# Mutating a nanobody against a Streptomyces SCP domain

The target was an SCP domain-containing protein from Streptomyces, possibly just one domain of the full protein.

Target sequence: MTADSKLAQLAEDFSEDMSLRQFFDHINPDGDSPWERAESAGILDLGGENIARGQSDAQSVMDSWMNSSGHRANILNCSFKRLGVGAHFGDGGPWWTQDFGY

The binding site centered on a strand running from G47 to I51. Around it lay a helix carrying W35 and E39, another carrying G70, H71 and N74, and loop residues including D25, H26 and Y102.

The binder was a 126-residue nanobody with this starting sequence: EVQLVESGGGLVQPGGSLRLSCAASGRTLRINYMAWYRQAPGKGRELVAGITSRGRTEYADSVKGRFTISRDNAKNTLYLQMNSLRPEDTAVYYCVARGYYLDDDDSGEITALEYWGQGTLVTVSS

Here is the predicted structure of the unmutated complex.
């Protein structure tokens, strides 16, 4: 899997949005799914998304995701070729988003 | 769940045109993306063109300006207009749909589900 700057920016923007609007869900308060958010950013090949809240650094969030069968399934998905990770350190956080592309 | 049936393939001379269709049926997830992939003999599958439910399109560099993807949401049908066909366009063309469940699950992960048709053969030969 290859790091992708557009996916990282998408993930960071969503982490910030979760912090600023105080929600924890793949669907934002406007009703946009990850695929609608990705499309607005010019990304048409999003494959999946992991989110987390509260972990203090990237290693601890990665450990938590790898210990969750659903989150781990996204990380180990062989169809995904690109990924981006973003974080936001705000109220109720840190907020973490990991986006996967084909 | 989702069934995809392609049609419109056949034999055509170089420089000719074909229009592929893909009818989607069955109980559906929320489909957010449809595409055409192709597989030439001895090669892997490659993206040809894709289109979102909002009408944003993408194309492989090799087909830009020659192929046009379109979607009729009312008929749940995907099309590929192929013009100026070349021998290297010879392949089995597959219709692909990606969608997801609209579920407010609190688990913090979401993944697209992907469905493939059976394929339709396009042969470009003089």

Numbering runs sequentially along each chain and follows no antibody scheme. Every structure and outcome here was computed, and none was measured. At each step a script mutated the current lead, meaning the best design so far, and the result was compared with that lead.

## Step 1: G to P at position 108

The backbone of G108, in the binder's CDR3 loop, hydrogen-bonded to target H26, H71 and I51. Predicted binding was reduced after the change to proline. No reliable binding arrangement emerged, perhaps because proline's ring restricted the shapes this backbone could adopt.

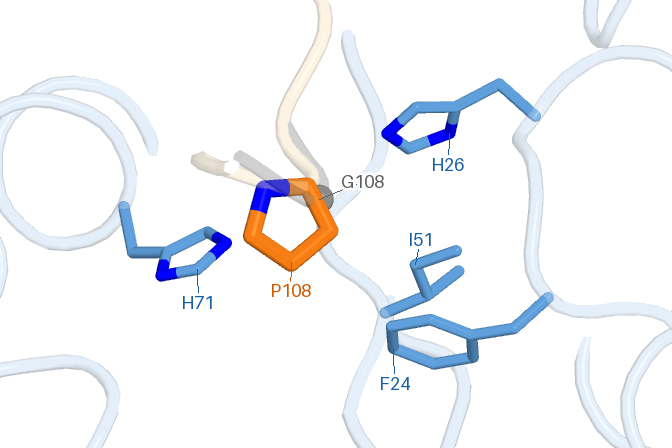
G to P at position 108 near target H26, I51 and H71, with the old side chain gray, the new one orange and target residues blue. Here and below, any dashes link polar atoms that lie close in one sampled model; a bond that most other predictions lack is treated as absent in the text.

## Step 2: S to Y at position 107, G to M at position 108

Next to that glycine, binder S107 hydrogen-bonded through its backbone to target H71. With both mutations, modelling suggested, binding would be compromised. The binder could not be placed with confidence. Added bulk may have crowded the loop, though neither mutation was isolated.

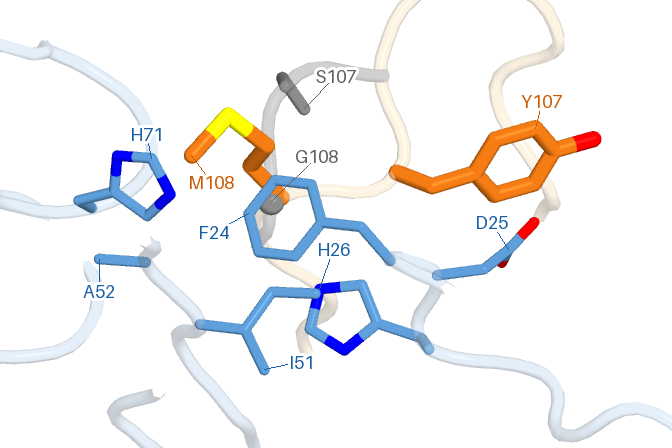
S to Y at position 107 and G to M at position 108, near target H26, I51 and H71.

## Step 3: A to Y at position 112

Further along CDR3, A112 rested against target W35 and paired its backbone with target G47. With tyrosine there, recognition was predicted to deteriorate. The complex became uncertain, possibly because the ring was too large for the space.

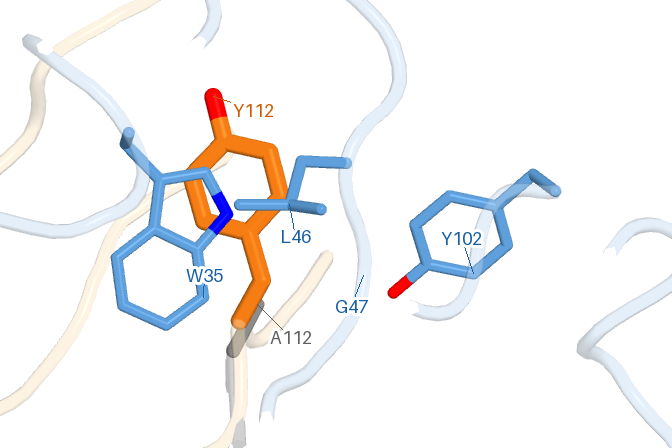
A to Y at position 112, near target W35, G47 and Y102.

## Step 4: E to S at position 109

Binder E109 lay against target G70 and H71, with a backbone hydrogen bond to target H26. Serine appeared beneficial to predicted binding, and this design became the current lead. The contacts stayed the same, so they do not explain the gain. Shedding a negative charge may have suited this acidic target.

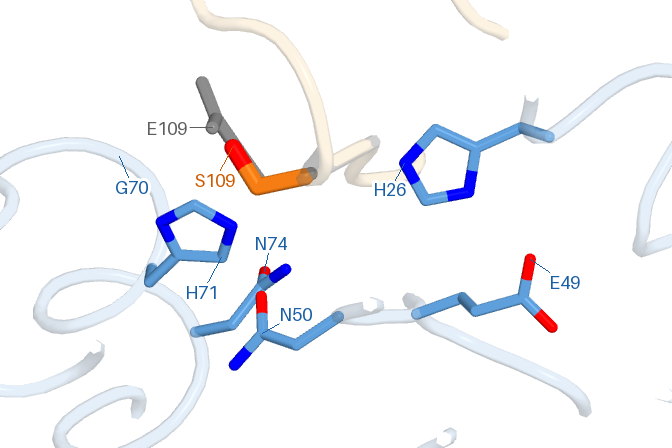
E to S at position 109, near target H26, G70 and H71.

## Step 5: N to P at position 32, R to S at position 56

N32 in CDR1 touched target W35, while R56 in CDR2 leaned on target E39. The pair was expected to raise affinity, and both mutations were carried forward. Proline still touched W35, and serine added a hydrogen bond to E39. That bond or a stiffer CDR1 could have helped, but their effects were not separated.

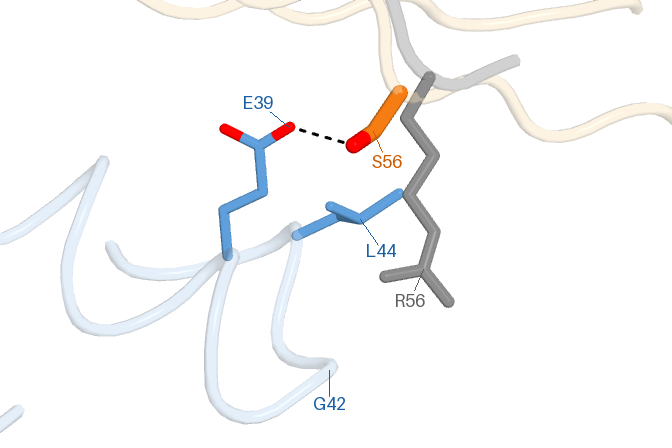
R to S at position 56, near target E39 and L44.

## Step 6: I to T at position 110, T to A at position 111

Binder I110 nestled among target H26, W35 and E49, while binder T111 hydrogen-bonded to target N74 and touched F80. Computed binding fell after these mutations. The new T110 kept the backbone bonds but lost the packing against E49, and A111 only grazed the target. Smaller side chains probably filled the site less well.

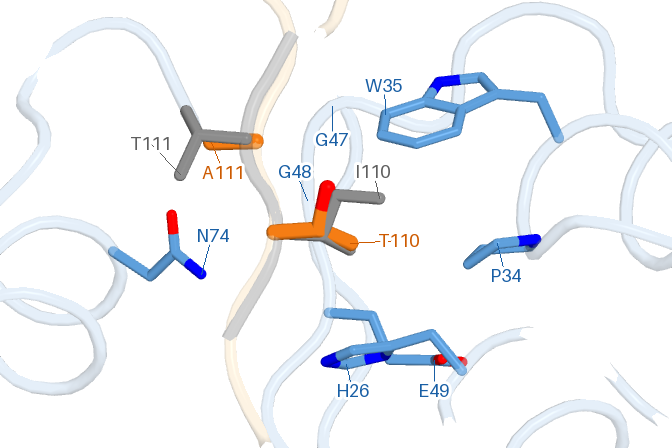
I to T at position 110 and T to A at position 111, near target W35, E49 and N74.

## Step 7: R to N at position 54, G to H at position 108

R54 in CDR2 formed a salt bridge with target D32 and touched E36, while binder G108 bonded through its backbone. Modelling suggested binding would be largely untouched, so the current lead stayed. Asparagine hydrogen-bonded to target E39 instead, and histidine kept the backbone bonds while reaching target F24 and I51. Both may have been tolerated, or their effects may have cancelled.

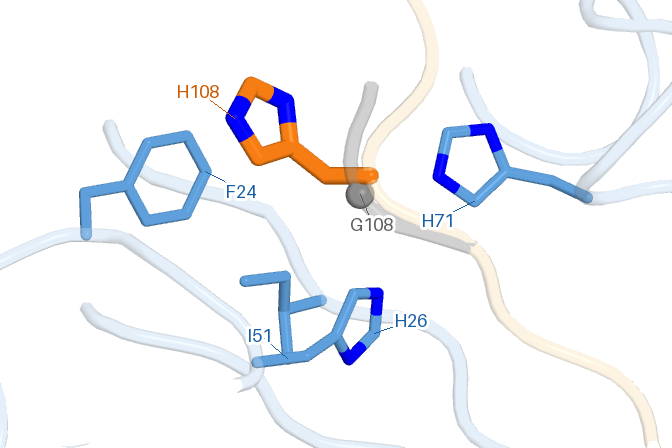
G to H at position 108, near target F24 and I51.

## Step 8: D to R at position 106, G to P at position 108

Binder D106 only brushed target H71, one of G108's backbone partners. Recognition was predicted to deteriorate sharply. Arginine found no lasting partner, and although proline kept the backbone bonds, binder S109 slipped off target G70. Proline may have strained the loop, with arginine's share unknown.

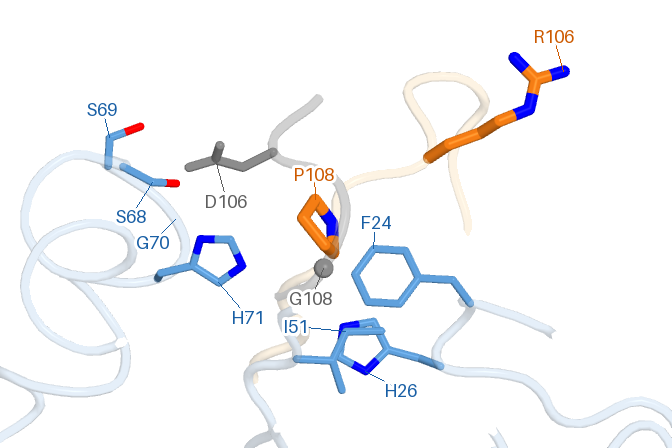
D to R at position 106 and G to P at position 108, near target H26, G70 and H71.

## Step 9: A to T at position 112

Binder A112 sat against target W35 and G47. Threonine appeared beneficial in the prediction and joined the current lead. It kept the W35 contact and the backbone pairing, and added hydrogen bonds to target Y102 and the backbone of G47. A compact side chain with a hydroxyl probably reached these polar groups without the crowding suspected for tyrosine.

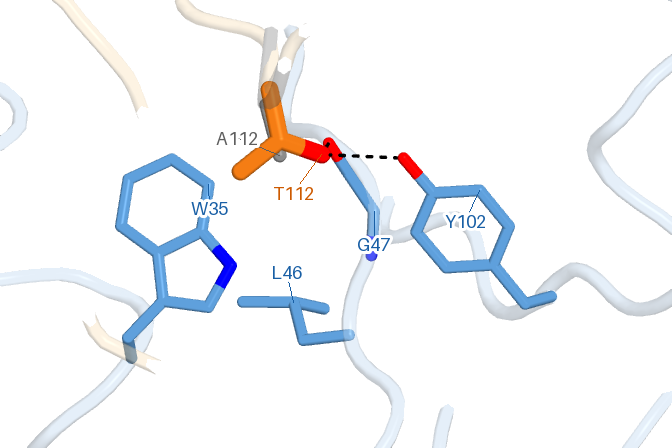
A to T at position 112, near target W35, G47 and Y102.

## Step 10: G to P at position 108, L to I at position 113

Binder G108 still bonded to target H26, H71 and I51, whereas binder L113 had no persistent contact. The pair was expected to lower affinity. Isoleucine stayed out of contact and proline gained packing, but binder S107 lost its bond to H71 and S109 left target G70. This again suggested a distorted loop.

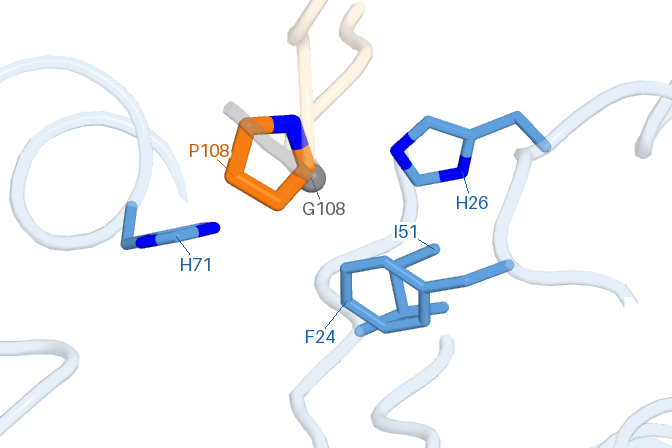
G to P at position 108, near target F24, I51 and H71.

## Step 11: G to P at position 108

The same glycine, with the same backbone partners, was now replaced alone. Predicted binding was greatly reduced. Proline retained those bonds and pressed against target F24, I51 and H71, so the contacts do not explain the loss. Restricted backbone geometry remained the likely cost.

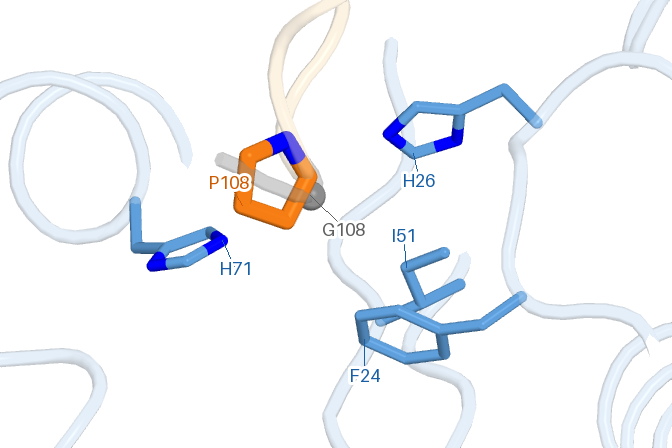
G to P at position 108, near target F24, H26, I51 and H71.

## Step 12: R to F at position 98

R98, near the start of CDR3, lay against target Y102. With phenylalanine, modelling suggested, binding would be badly compromised. No dependable complex emerged to show why. Arginine's flexibility and positive charge may have suited a patch close to target D45.

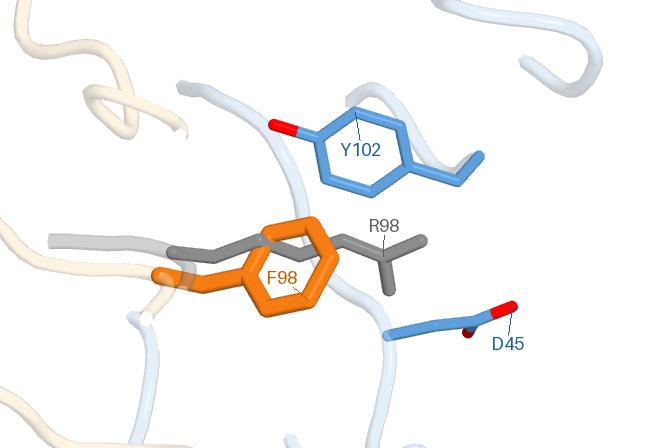
R to F at position 98, near target D45 and Y102.

## Step 13: S to N at position 107, S to R at position 109

These binder serines made backbone hydrogen bonds to target H71 and H26, respectively. Recognition was predicted to deteriorate severely. Both bonds survived and arginine also reached target N74, leaving the drop unexplained by contacts. Position 109 may prefer a small residue to a long one of either charge, though asparagine could also have been responsible.

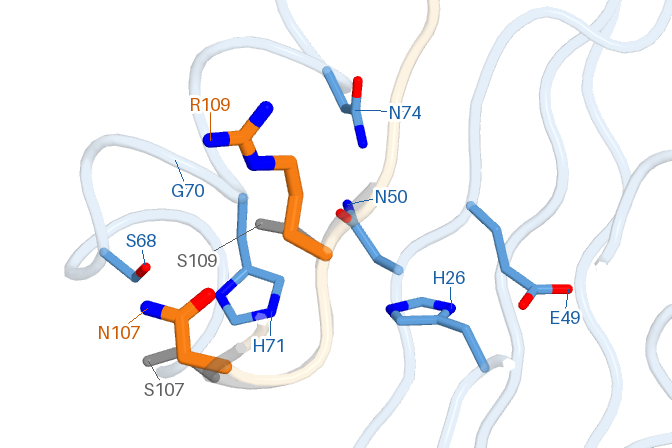
S to N at position 107 and S to R at position 109, near target H26, H71 and N74.

## Step 14: P to V at position 32, L to G at position 102

Binder P32 touched target W35, and binder L102 skimmed target I27. Together the mutations appeared detrimental to computed binding. Valine still met W35, while glycine made no stable contact. Losing a proline or gaining a glycine can loosen a loop, so either might have contributed.

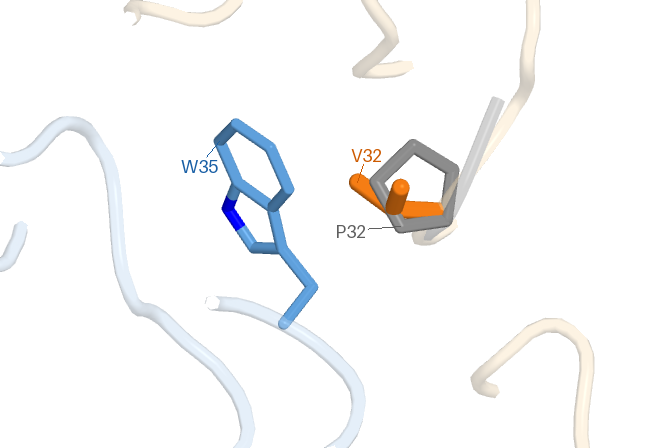
P to V at position 32, near target W35.

## Step 15: D to R at position 105

Binder D105 sat close to another negative charge, target D25. Arginine was expected to leave affinity roughly intact and was not kept. It formed a salt bridge with D25 and lay along target H26 and I27. The cost of immobilizing a long side chain and displacing its water may have offset those gains.

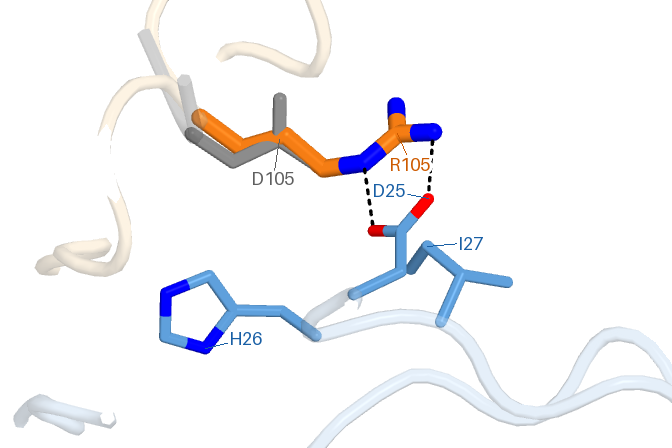
D to R at position 105, near target D25, H26 and I27.

## Step 16: T to W at position 111

Binder T111 hydrogen-bonded to target N74. Predicted binding was essentially unchanged with tryptophan, and the current lead kept threonine. The ring rested on target G70 and N74, plausibly making up for the lost hydrogen bond.

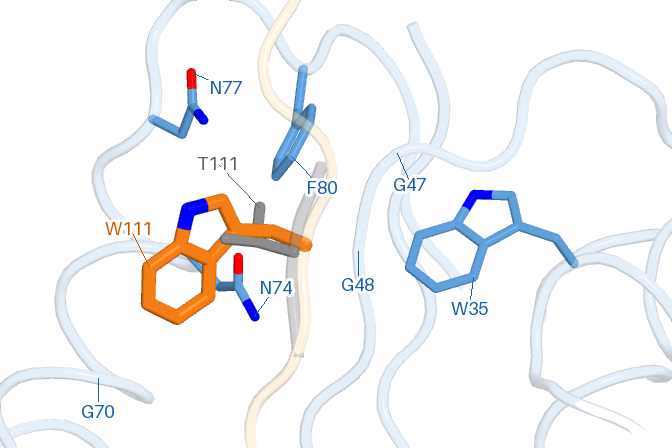
T to W at position 111, near target G70 and N74.

## Step 17: T to I at position 52, D to S at position 105

T52 in CDR2 hydrogen-bonded to target E39, and binder D105 remained near target D25. With both replaced, binding would be heavily compromised, according to the prediction. Isoleucine touched target E39 and L44 without that bond, and serine had no regular partner. Depriving a carboxylate of its hydroxyl partner was the likelier cause, though it was not tested alone.

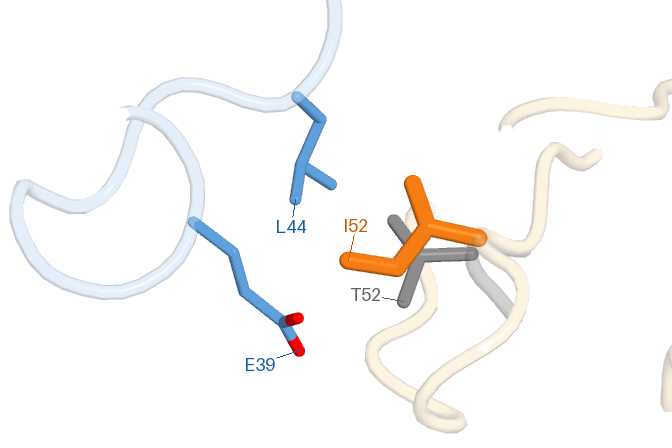
T to I at position 52, near target E39 and L44.

## Step 18: I to L at position 110

Binder I110 fitted against target H26, W35 and E49. Recognition was predicted to deteriorate with leucine. The backbone bonds held, but the side chain traded E49 for target P34. Threonine had lost the same packing, suggesting that both isoleucine's size and its branching mattered.

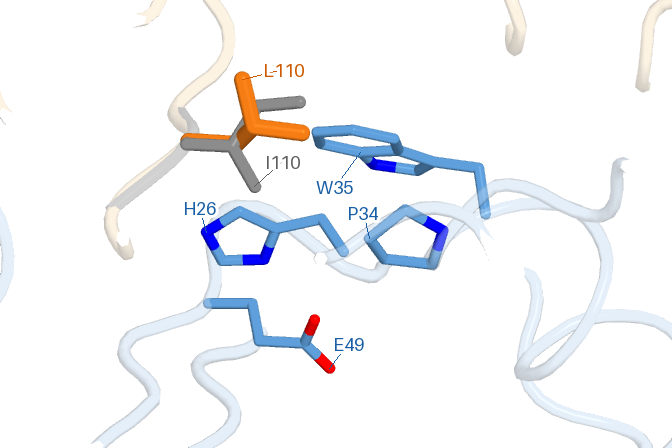
I to L at position 110, near target H26, P34, W35 and E49.

## Step 19: P to W at position 32, S to K at position 56

Binder P32 met target W35, and binder S56 hydrogen-bonded to target E39. The pair appeared highly detrimental to modelled binding. Tryptophan still touched W35, while lysine lay against target E39 and L44 without the bond. Binder R98 and T112 both lost hold of target Y102, so the larger residues may have shifted the binder.

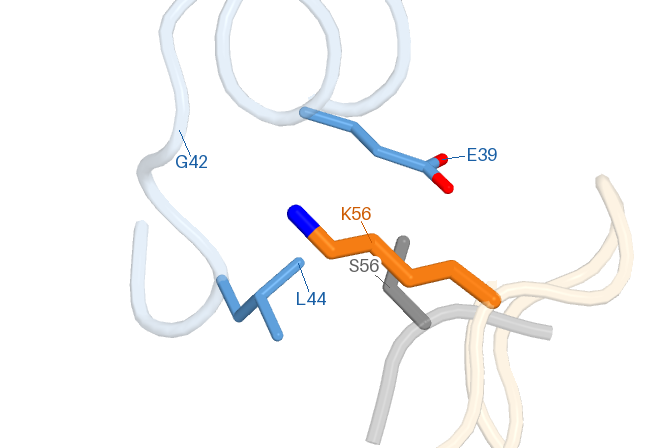
S to K at position 56, near target E39 and L44.

## The final design

The best design was the one from step 9, predicted to bind far better than the start. It carried N to P at position 32, R to S at position 56, E to S at position 109 and A to T at position 112, and its interface was modelled with confidence.

Final sequence: EVQLVESGGGLVQPGGSLRLSCAASGRTLRIPYMAWYRQAPGKGRELVAGITSRGSTEYADSVKGRFTISRDNAKNTLYLQMNSLRPEDTAVYYCVARGYYLDDDDSGSITTLEYWGQGTLVTVSS

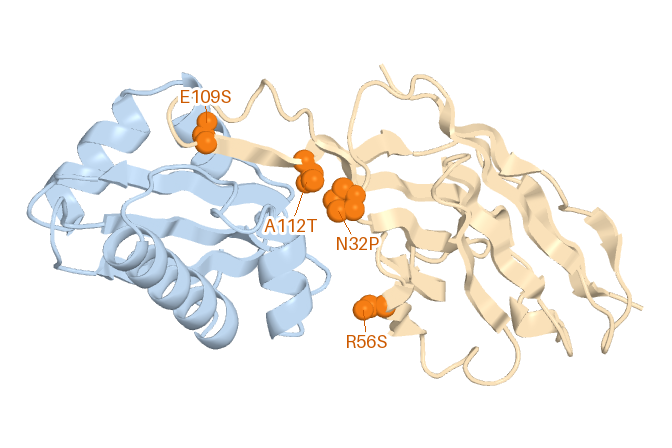
The final complex, with the target pale blue, the binder pale orange and side chains that differ from the start as orange spheres.

## What this target wants from a binder

The predictions favor a CDR3 whose backbone, across positions 107 to 112, hydrogen-bonds to the target strand at G47, E49 and I51 and to nearby H26, H71 and N74. In that binder stretch they favor serine at 109, isoleucine at 110 to fit among target H26, W35 and E49, and threonine at 112 to reach target G47 and Y102. Glycine suits 108, although histidine was tolerated in one pairing. Position 111 accepts threonine or tryptophan, and 105 accepts aspartate or arginine.

Elsewhere in the binder, they favor arginine at 98 against target Y102. They also lean toward proline at 32 against target W35 and small hydroxyl-bearing residues at 52 and 56 for target E39, though that evidence came only from paired mutations.

They argue against proline at 108, phenylalanine at 98, leucine at 110 and tyrosine at 112. Extra contacts did not reliably improve predicted binding, and the mutations that lasted all introduced compact side chains while preserving the backbone pairing.